# Reshaping a nanobody interface against Cmr5

The target was Cmr5, a CRISPR type III-B/RAMP module-associated protein from Thermodesulfobacteriota.

Target sequence: MPNLEQERAAYAWGCVQERDICTTDYVKLSKSAPALVMGNGLMQTLAFFKSKNKDHHNNLNLHIMNWLAQRFLGRQTTDFHQIMNFLHGKDSSVYRLATEETMELLRWIRQFAAAVNDSGE

Starting nanobody, numbered sequentially along the chain: QVQLAETGGGLVQPGGARTLSCAASESIASAFRTGWYRQAPGKPRELVAEIKLSDRTRYGDSLKGRFTISRDNAANTVNLQMNNLAPEDTALYYCNALMFAGLPIRRYWGQGTQVTVSS

All structures and binding changes here came from computational prediction, and none was measured in the lab.

## The CDR loops and the target's acidic residues

The first variant, A29K+L98P, written here as A29->K + L98->P, was predicted to bind worse than the starting nanobody, which remained our reference. In CDR1, A29 had rested against target D79, while L98 in CDR3 had leaned on target E18 and I21. A lysine near an aspartate might sound attractive, but the variant could not be placed reliably, so there was no salt bridge to point to. Proline may also have distorted CDR3.

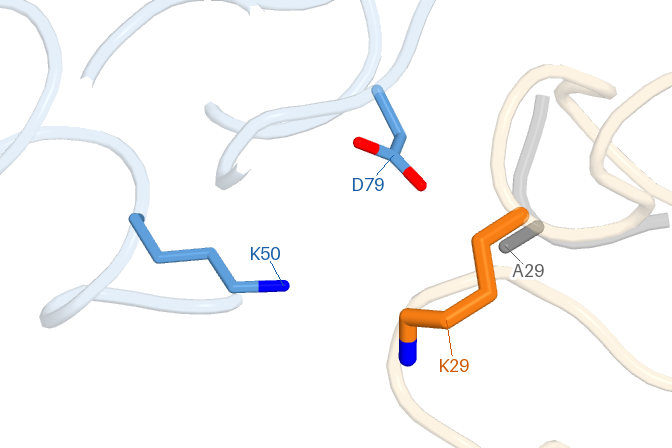
A29->K is shown with target K50 and D79, with the old side chain in gray, the new one in orange and target residues in blue. These views use one predicted model apiece and draw its polar contacts as dashes; the discussion ignores those that don't recur across predictions.

With S27->K + R33->L + L103->G, predicted binding was essentially unchanged, and the reference stayed. The binder gave up the R33 salt bridge to target D20 and the L103 contacts with target A10 and Y11, while K27 only grazed target D79, as serine had. The pose shifted, bringing binder E50 near the like-charged target D20, but also setting binder F100 against target H63 and N66. That new packing may have offset the losses.

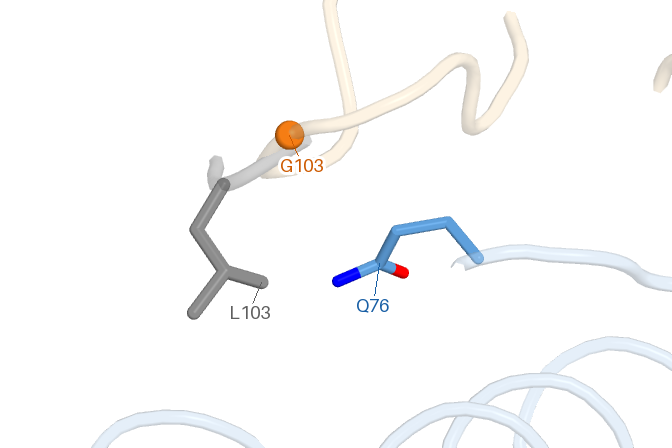
L103->G is shown beside target Q76, with the earlier binder superimposed on the new pose.

Next came S30->Q + F32->L + G102->A, which was predicted to destabilize the complex severely. Consider where F32 had been sitting: among target I21, N59, L62 and H63, a patch well suited to a broad aromatic ring. S30 had only brushed the target, and the G102 backbone had hydrogen-bonded to target Q76. No dependable arrangement emerged afterward. Leucine may have filled the patch poorly, although it was not tested alone.

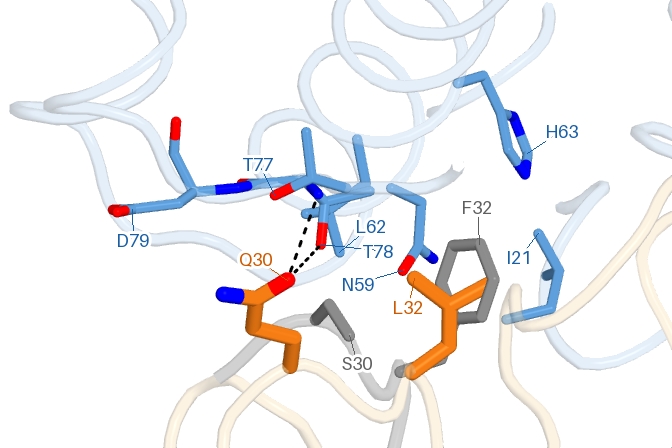
F32->L and S30->Q are shown with target I21, N59, L62, H63 and T77 to D79.

The variant S30->R + S54->H + L98->H was predicted to bind much worse. In CDR2, S54 had hydrogen-bonded to target D55, and L98 had lain against target E18 and I21. Bulkier or more polar side chains plausibly fitted these sites badly, but the new binding geometry was too uncertain to tell.

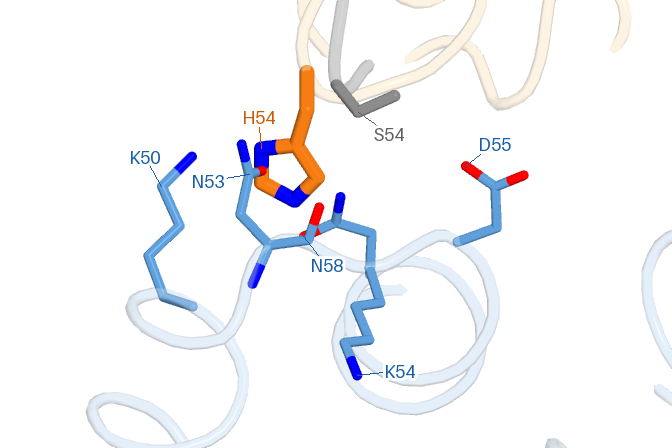
S54->H is shown near target N53, K54, D55 and N58, with the variant superimposed on the earlier pose.

The pair T57->A + I105->H was predicted to stabilize the complex, and it became the reference. The contacts did not explain why. Position 57 had no consistent partner on the target before or after, and H105 gave up the isoleucine's contact with target C15. Binder L98 also drew away from target E18, and binder L103 from target A10 and Y11.

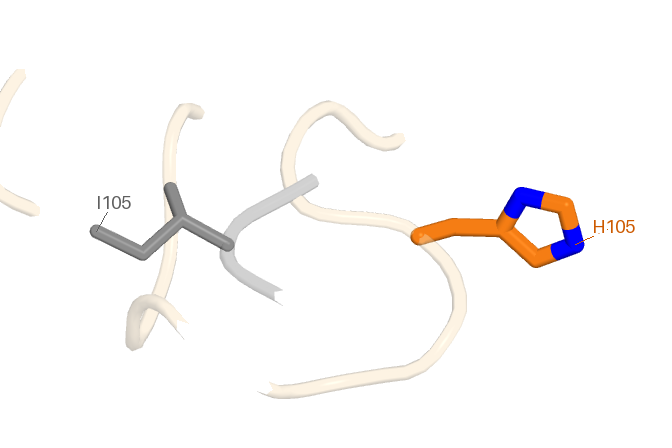
I105->H is shown with the earlier binder superimposed on the new pose and no target residue near enough to draw.

## Around the target's N58–H63 surface

On that background, S30->G + R33->K was predicted to bind about equally well and was not carried forward. Glycine, like serine before it, only skimmed the area around target L62 and T78. Lysine preserved the salt bridge to target D20, suggesting that either positive side chain could serve there.

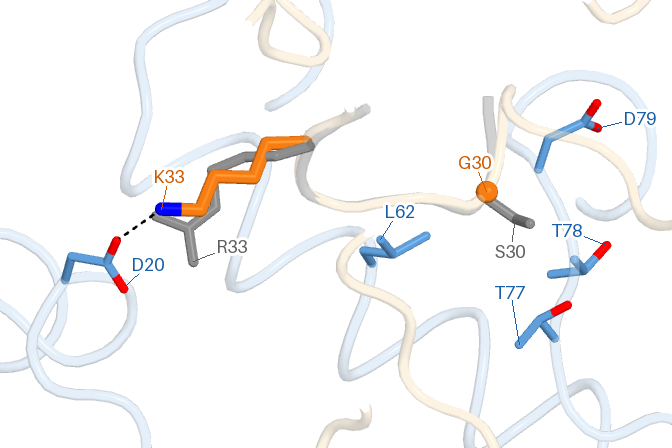
S30->G and R33->K are shown with target D20, L62, T77, T78 and D79.

For F32->W + L98->Y + R106->H, the prediction was a greatly destabilized complex. F32 had occupied its patch between target I21 and H63, L98 had lightly touched that same I21, and R106 had lacked a regular partner. The variant found no convincing position. Two enlarged side chains converging near target I21 could have crowded the interface.

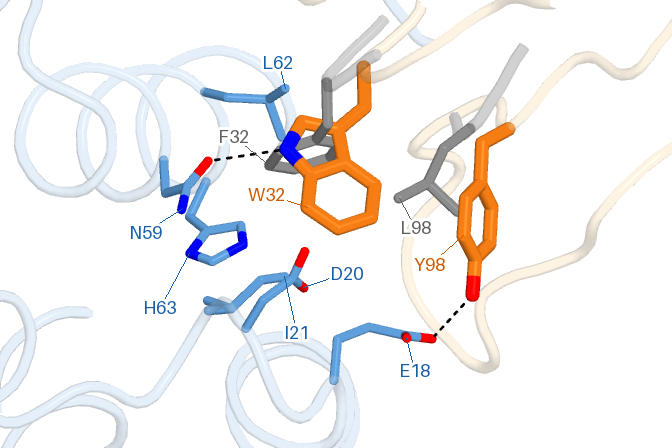
F32->W and L98->Y are shown among target E18, D20, I21, N59, L62 and H63.

Two CDR1 mutations, S27->I + A31->R, were predicted to make the nanobody bind far worse. S27 had made only glancing contact with target D79, and A31 had no lasting contact, so lost interactions offered little explanation. The new geometry was unresolved, but the loop may have needed small residues here to keep its shape.

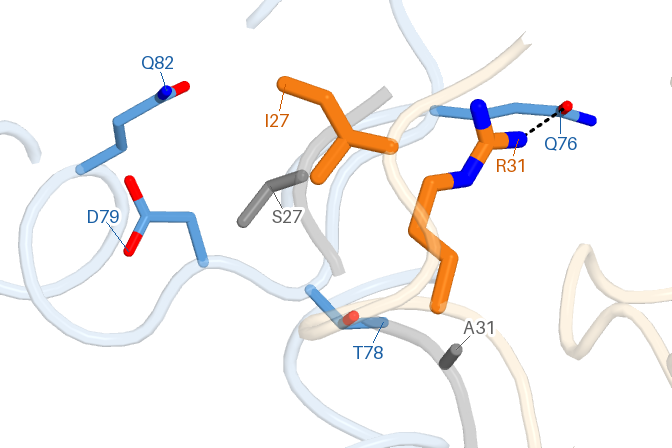
A31->R and S27->I are shown with target Q76, T78, D79 and Q82.

The combination A31->R + R56->P + R106->L was predicted to destabilize the complex sharply. Of the original residues, only R56 had steadily engaged the target, through a salt bridge to D55. Proline could not supply that charge and would have constrained the CDR2 backbone. With A31->R also present and no trustworthy structure, the cause remained open.

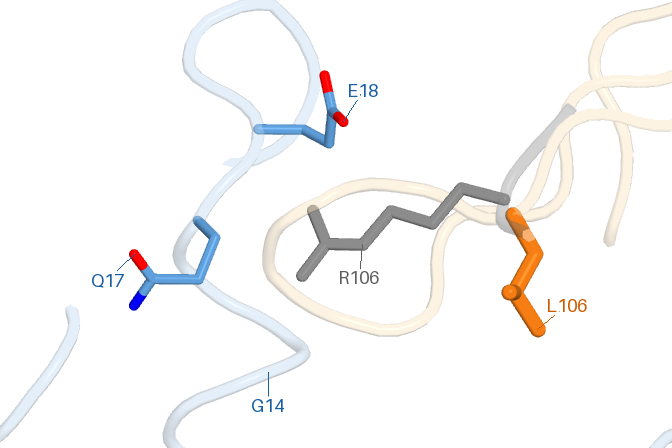
R106->L is shown near target G14, Q17 and E18, with the variant superimposed on the earlier pose.

Then L53->R + R56->K + R106->M was predicted to bind much worse. L53 had rested on target N58, close to the salt bridge between binder R56 and target D55. Lysine retained the charge at 56, and R106 had no steady contact to lose, which made the long, charged arginine at 53 a reasonable suspect. The variant's placement was too doubtful to confirm this.

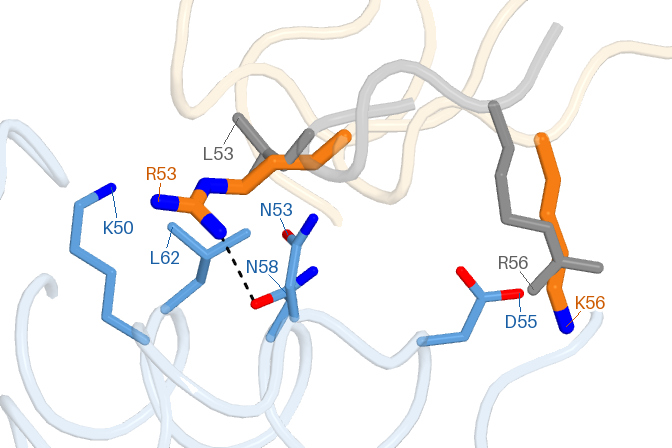
L53->R and R56->K are shown with target K50, N53, D55, N58 and L62.

With S30->G + F32->L + R106->E, the complex was predicted to be far less stable, and no clear binding mode emerged. Glycine at 30 had been tolerated earlier, whereas both variants containing F32->L had now fared badly. That pointed toward a need for the phenyl ring against target I21, N59, L62 and H63, although the charge reversal at binder position 106 could have contributed.

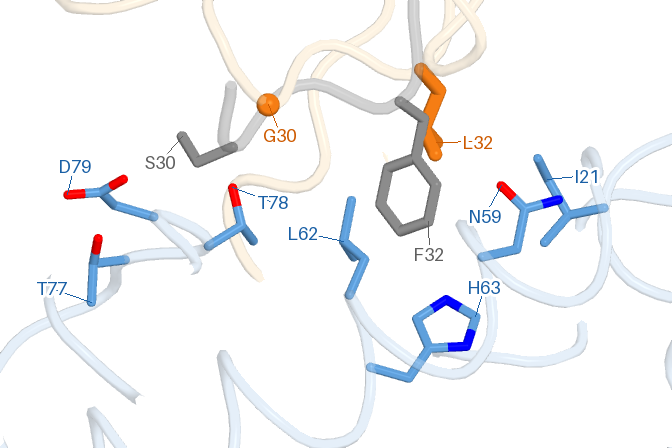
F32->L and S30->G are shown beside target I21, N59, L62, H63 and T77 to D79.

## The target's Y11–C15 helix and the surrounding loops

The variant A29->S + S30->N + L103->P was predicted to bind far better and took over as the reference. S29 made only light contacts. Where S30 had skimmed the surface, N30 hydrogen-bonded to target N66 and the T78 backbone and lay against T77, as befits a longer side chain whose amide can both donate and accept hydrogen bonds.

In CDR3, L103 had been out of steady contact, but P103 settled onto target Y11, G14 and C15. Its compact ring plausibly suited the shallow surface that glycine leaves on a helix. Binder L98 also closed in on target E18 and I21, and binder F100 reached target H63. Both loops gained contacts, so no single mutation could take the credit.

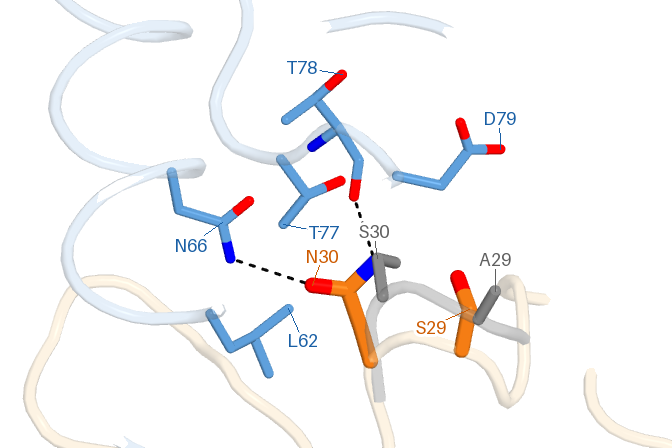
S30->N and A29->S are shown with target L62, N66, T77, T78 and D79.

Against this reference, R33->G + L53->D + S54->F was predicted to destabilize the complex greatly. R33 had paired with target D20, L53 had met target N58, and S54 had hydrogen-bonded to target N53 and D55. The replacements could not be located with confidence. Chemically, they removed a positive charge, added a negative one near an acidic surface, and traded a small hydroxyl for a bulky ring.

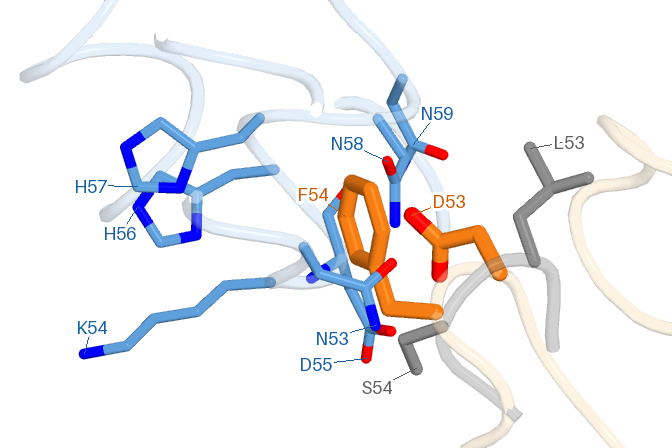
S54->F and L53->D are shown along target N53 to N59, with the variant superimposed on the earlier pose.

The nanobody carrying R33->D + F100->N + P103->T was predicted to bind far worse, with no well-defined position on the target. F100 had spanned target Y11, H63, N66 and T77, and P103 had covered the adjoining helix. Polar replacements probably sacrificed much of that packing, and aspartate at 33 may have repelled target D20.

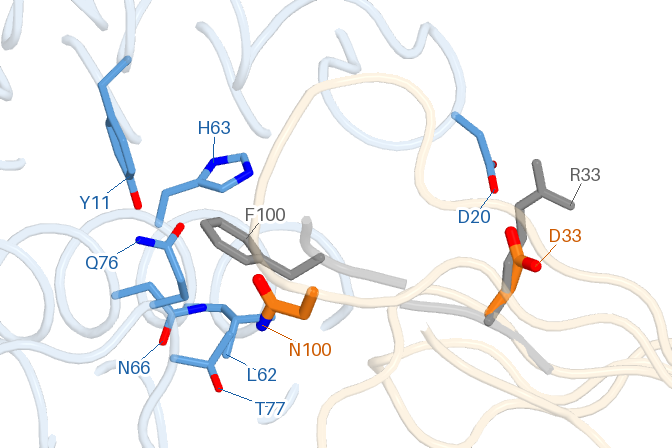
F100->N and R33->D are shown with target Y11, D20, H63, N66 and T77, with the variant superimposed on the earlier pose.

Introducing S54->A + G102->D + R107->I was predicted to destabilize the complex severely. Alanine lacked the hydroxyl that had bonded to target D55, and isoleucine could not replace the R107 salt bridge to target E18. G102 had lain just within reach of target Q76, where aspartate would have added charge and reduced flexibility. Without a reliable structure, these possible costs could not be separated.

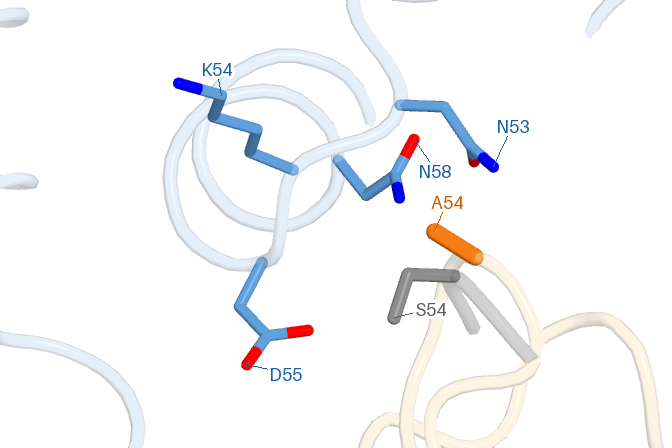
S54->A is shown near target N53, K54, D55 and N58, with the variant superimposed on the earlier pose.

The variant R33->S + L53->I + P103->S was predicted to bind worse. Isoleucine kept the contact with target N58, but the serines let go of target D20 and of target Y11, G14 and C15. The losses extended further: binder N30 released target N66 and T77, and binder K52 lost its salt bridge to target D55. A new bridge from binder R107 to target D20 was apparently not enough to compensate.

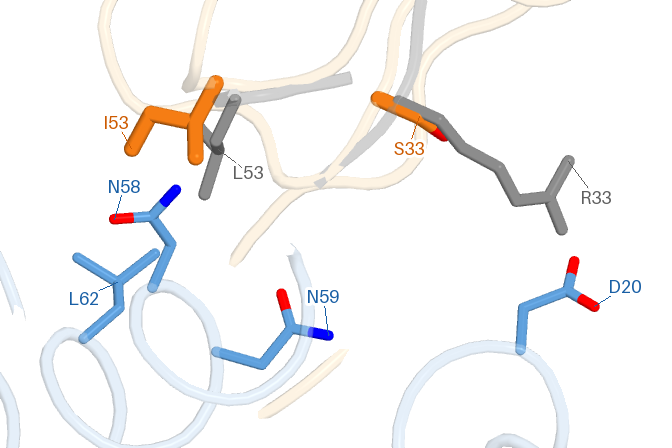
L53->I and R33->S are shown with target D20, N58, N59 and L62.

With R56->H + A101->G + P104->S, the nanobody was predicted to bind better, and these mutations were kept. R56 had already lost its steady contact with the target, and neither H56 nor S104 made one, though P104 had grazed target G14. Unlike the alanine, G101 formed a backbone hydrogen bond to target Q70, perhaps because a more flexible CDR3 could turn toward it.

CDR1 adjusted too, with E26 hydrogen-bonding to target T77 and S27 to target D79. Meanwhile, binder N30 lost its bonds to target N66 and the T78 backbone, and binder L98 left target E18. The gain therefore seemed to reflect a wider rearrangement.

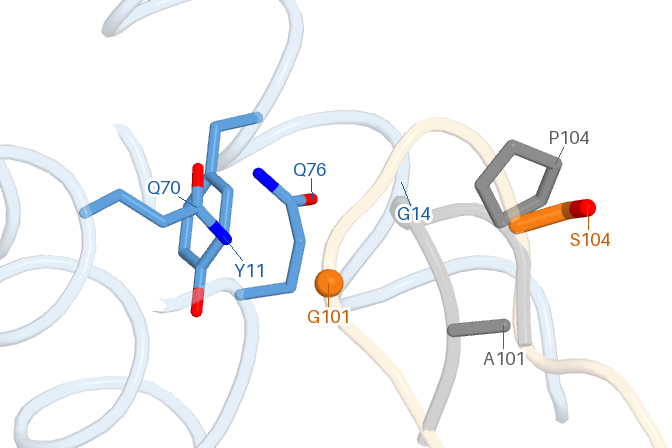
A101->G and P104->S are shown with target Y11, G14, Q70 and Q76.

## The interface as a whole

That last variant was the best overall. It had a confidently modelled interface and was predicted to bind far better than the start, carrying A29->S + S30->N + R56->H + T57->A + A101->G + L103->P + P104->S + I105->H.

Final sequence: QVQLAETGGGLVQPGGARTLSCAASESISNAFRTGWYRQAPGKPRELVAEIKLSDHARYGDSLKGRFTISRDNAANTVNLQMNNLAPEDTALYYCNALMFGGPSHRRYWGQGTQVTVSS

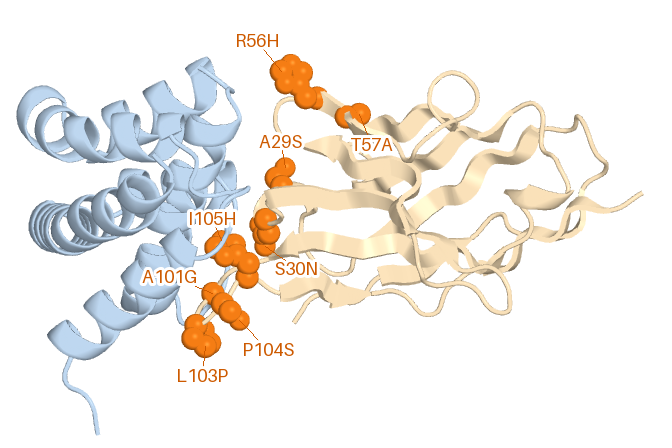
The whole final complex is shown with the target in pale blue, the binder in pale orange and the side chains that differ from the start as orange spheres.

So what did Cmr5 want from a binder? The predictions favored two phenylalanines against its helices: F32 on target I21, N59, L62 and H63, and F100 on target Y11, G14, C15 and H63. Aliphatic side chains supported them, with L53 against target N58 and L62, L98 against target I21 and M99 against target T77. Binder H105, initially without a partner, ended up against target C15, E18 and I21 and hydrogen-bonded to target H63.

Around that core, the predictions favored positive charges at binder positions 33 and 52, facing target D20 and D55, although one shifted pose tolerated leucine at 33. They favored hydrogen-bonding side chains at 26, 27 and 30 along the target's T77–D79 loop, a small serine at 54 beside target N53, and glycine at 101 near target Q70. Proline at 103 accompanied the largest predicted gain, though it was no longer among the main contacts at the end.

Because mutations always came in groups, the warnings were tentative. The predictions disfavored variants that resized binder F32, made F100 small and polar, placed acids at 33, 53 or 102, put proline or aromatic rings at 98, or added bulk at 31 or 54.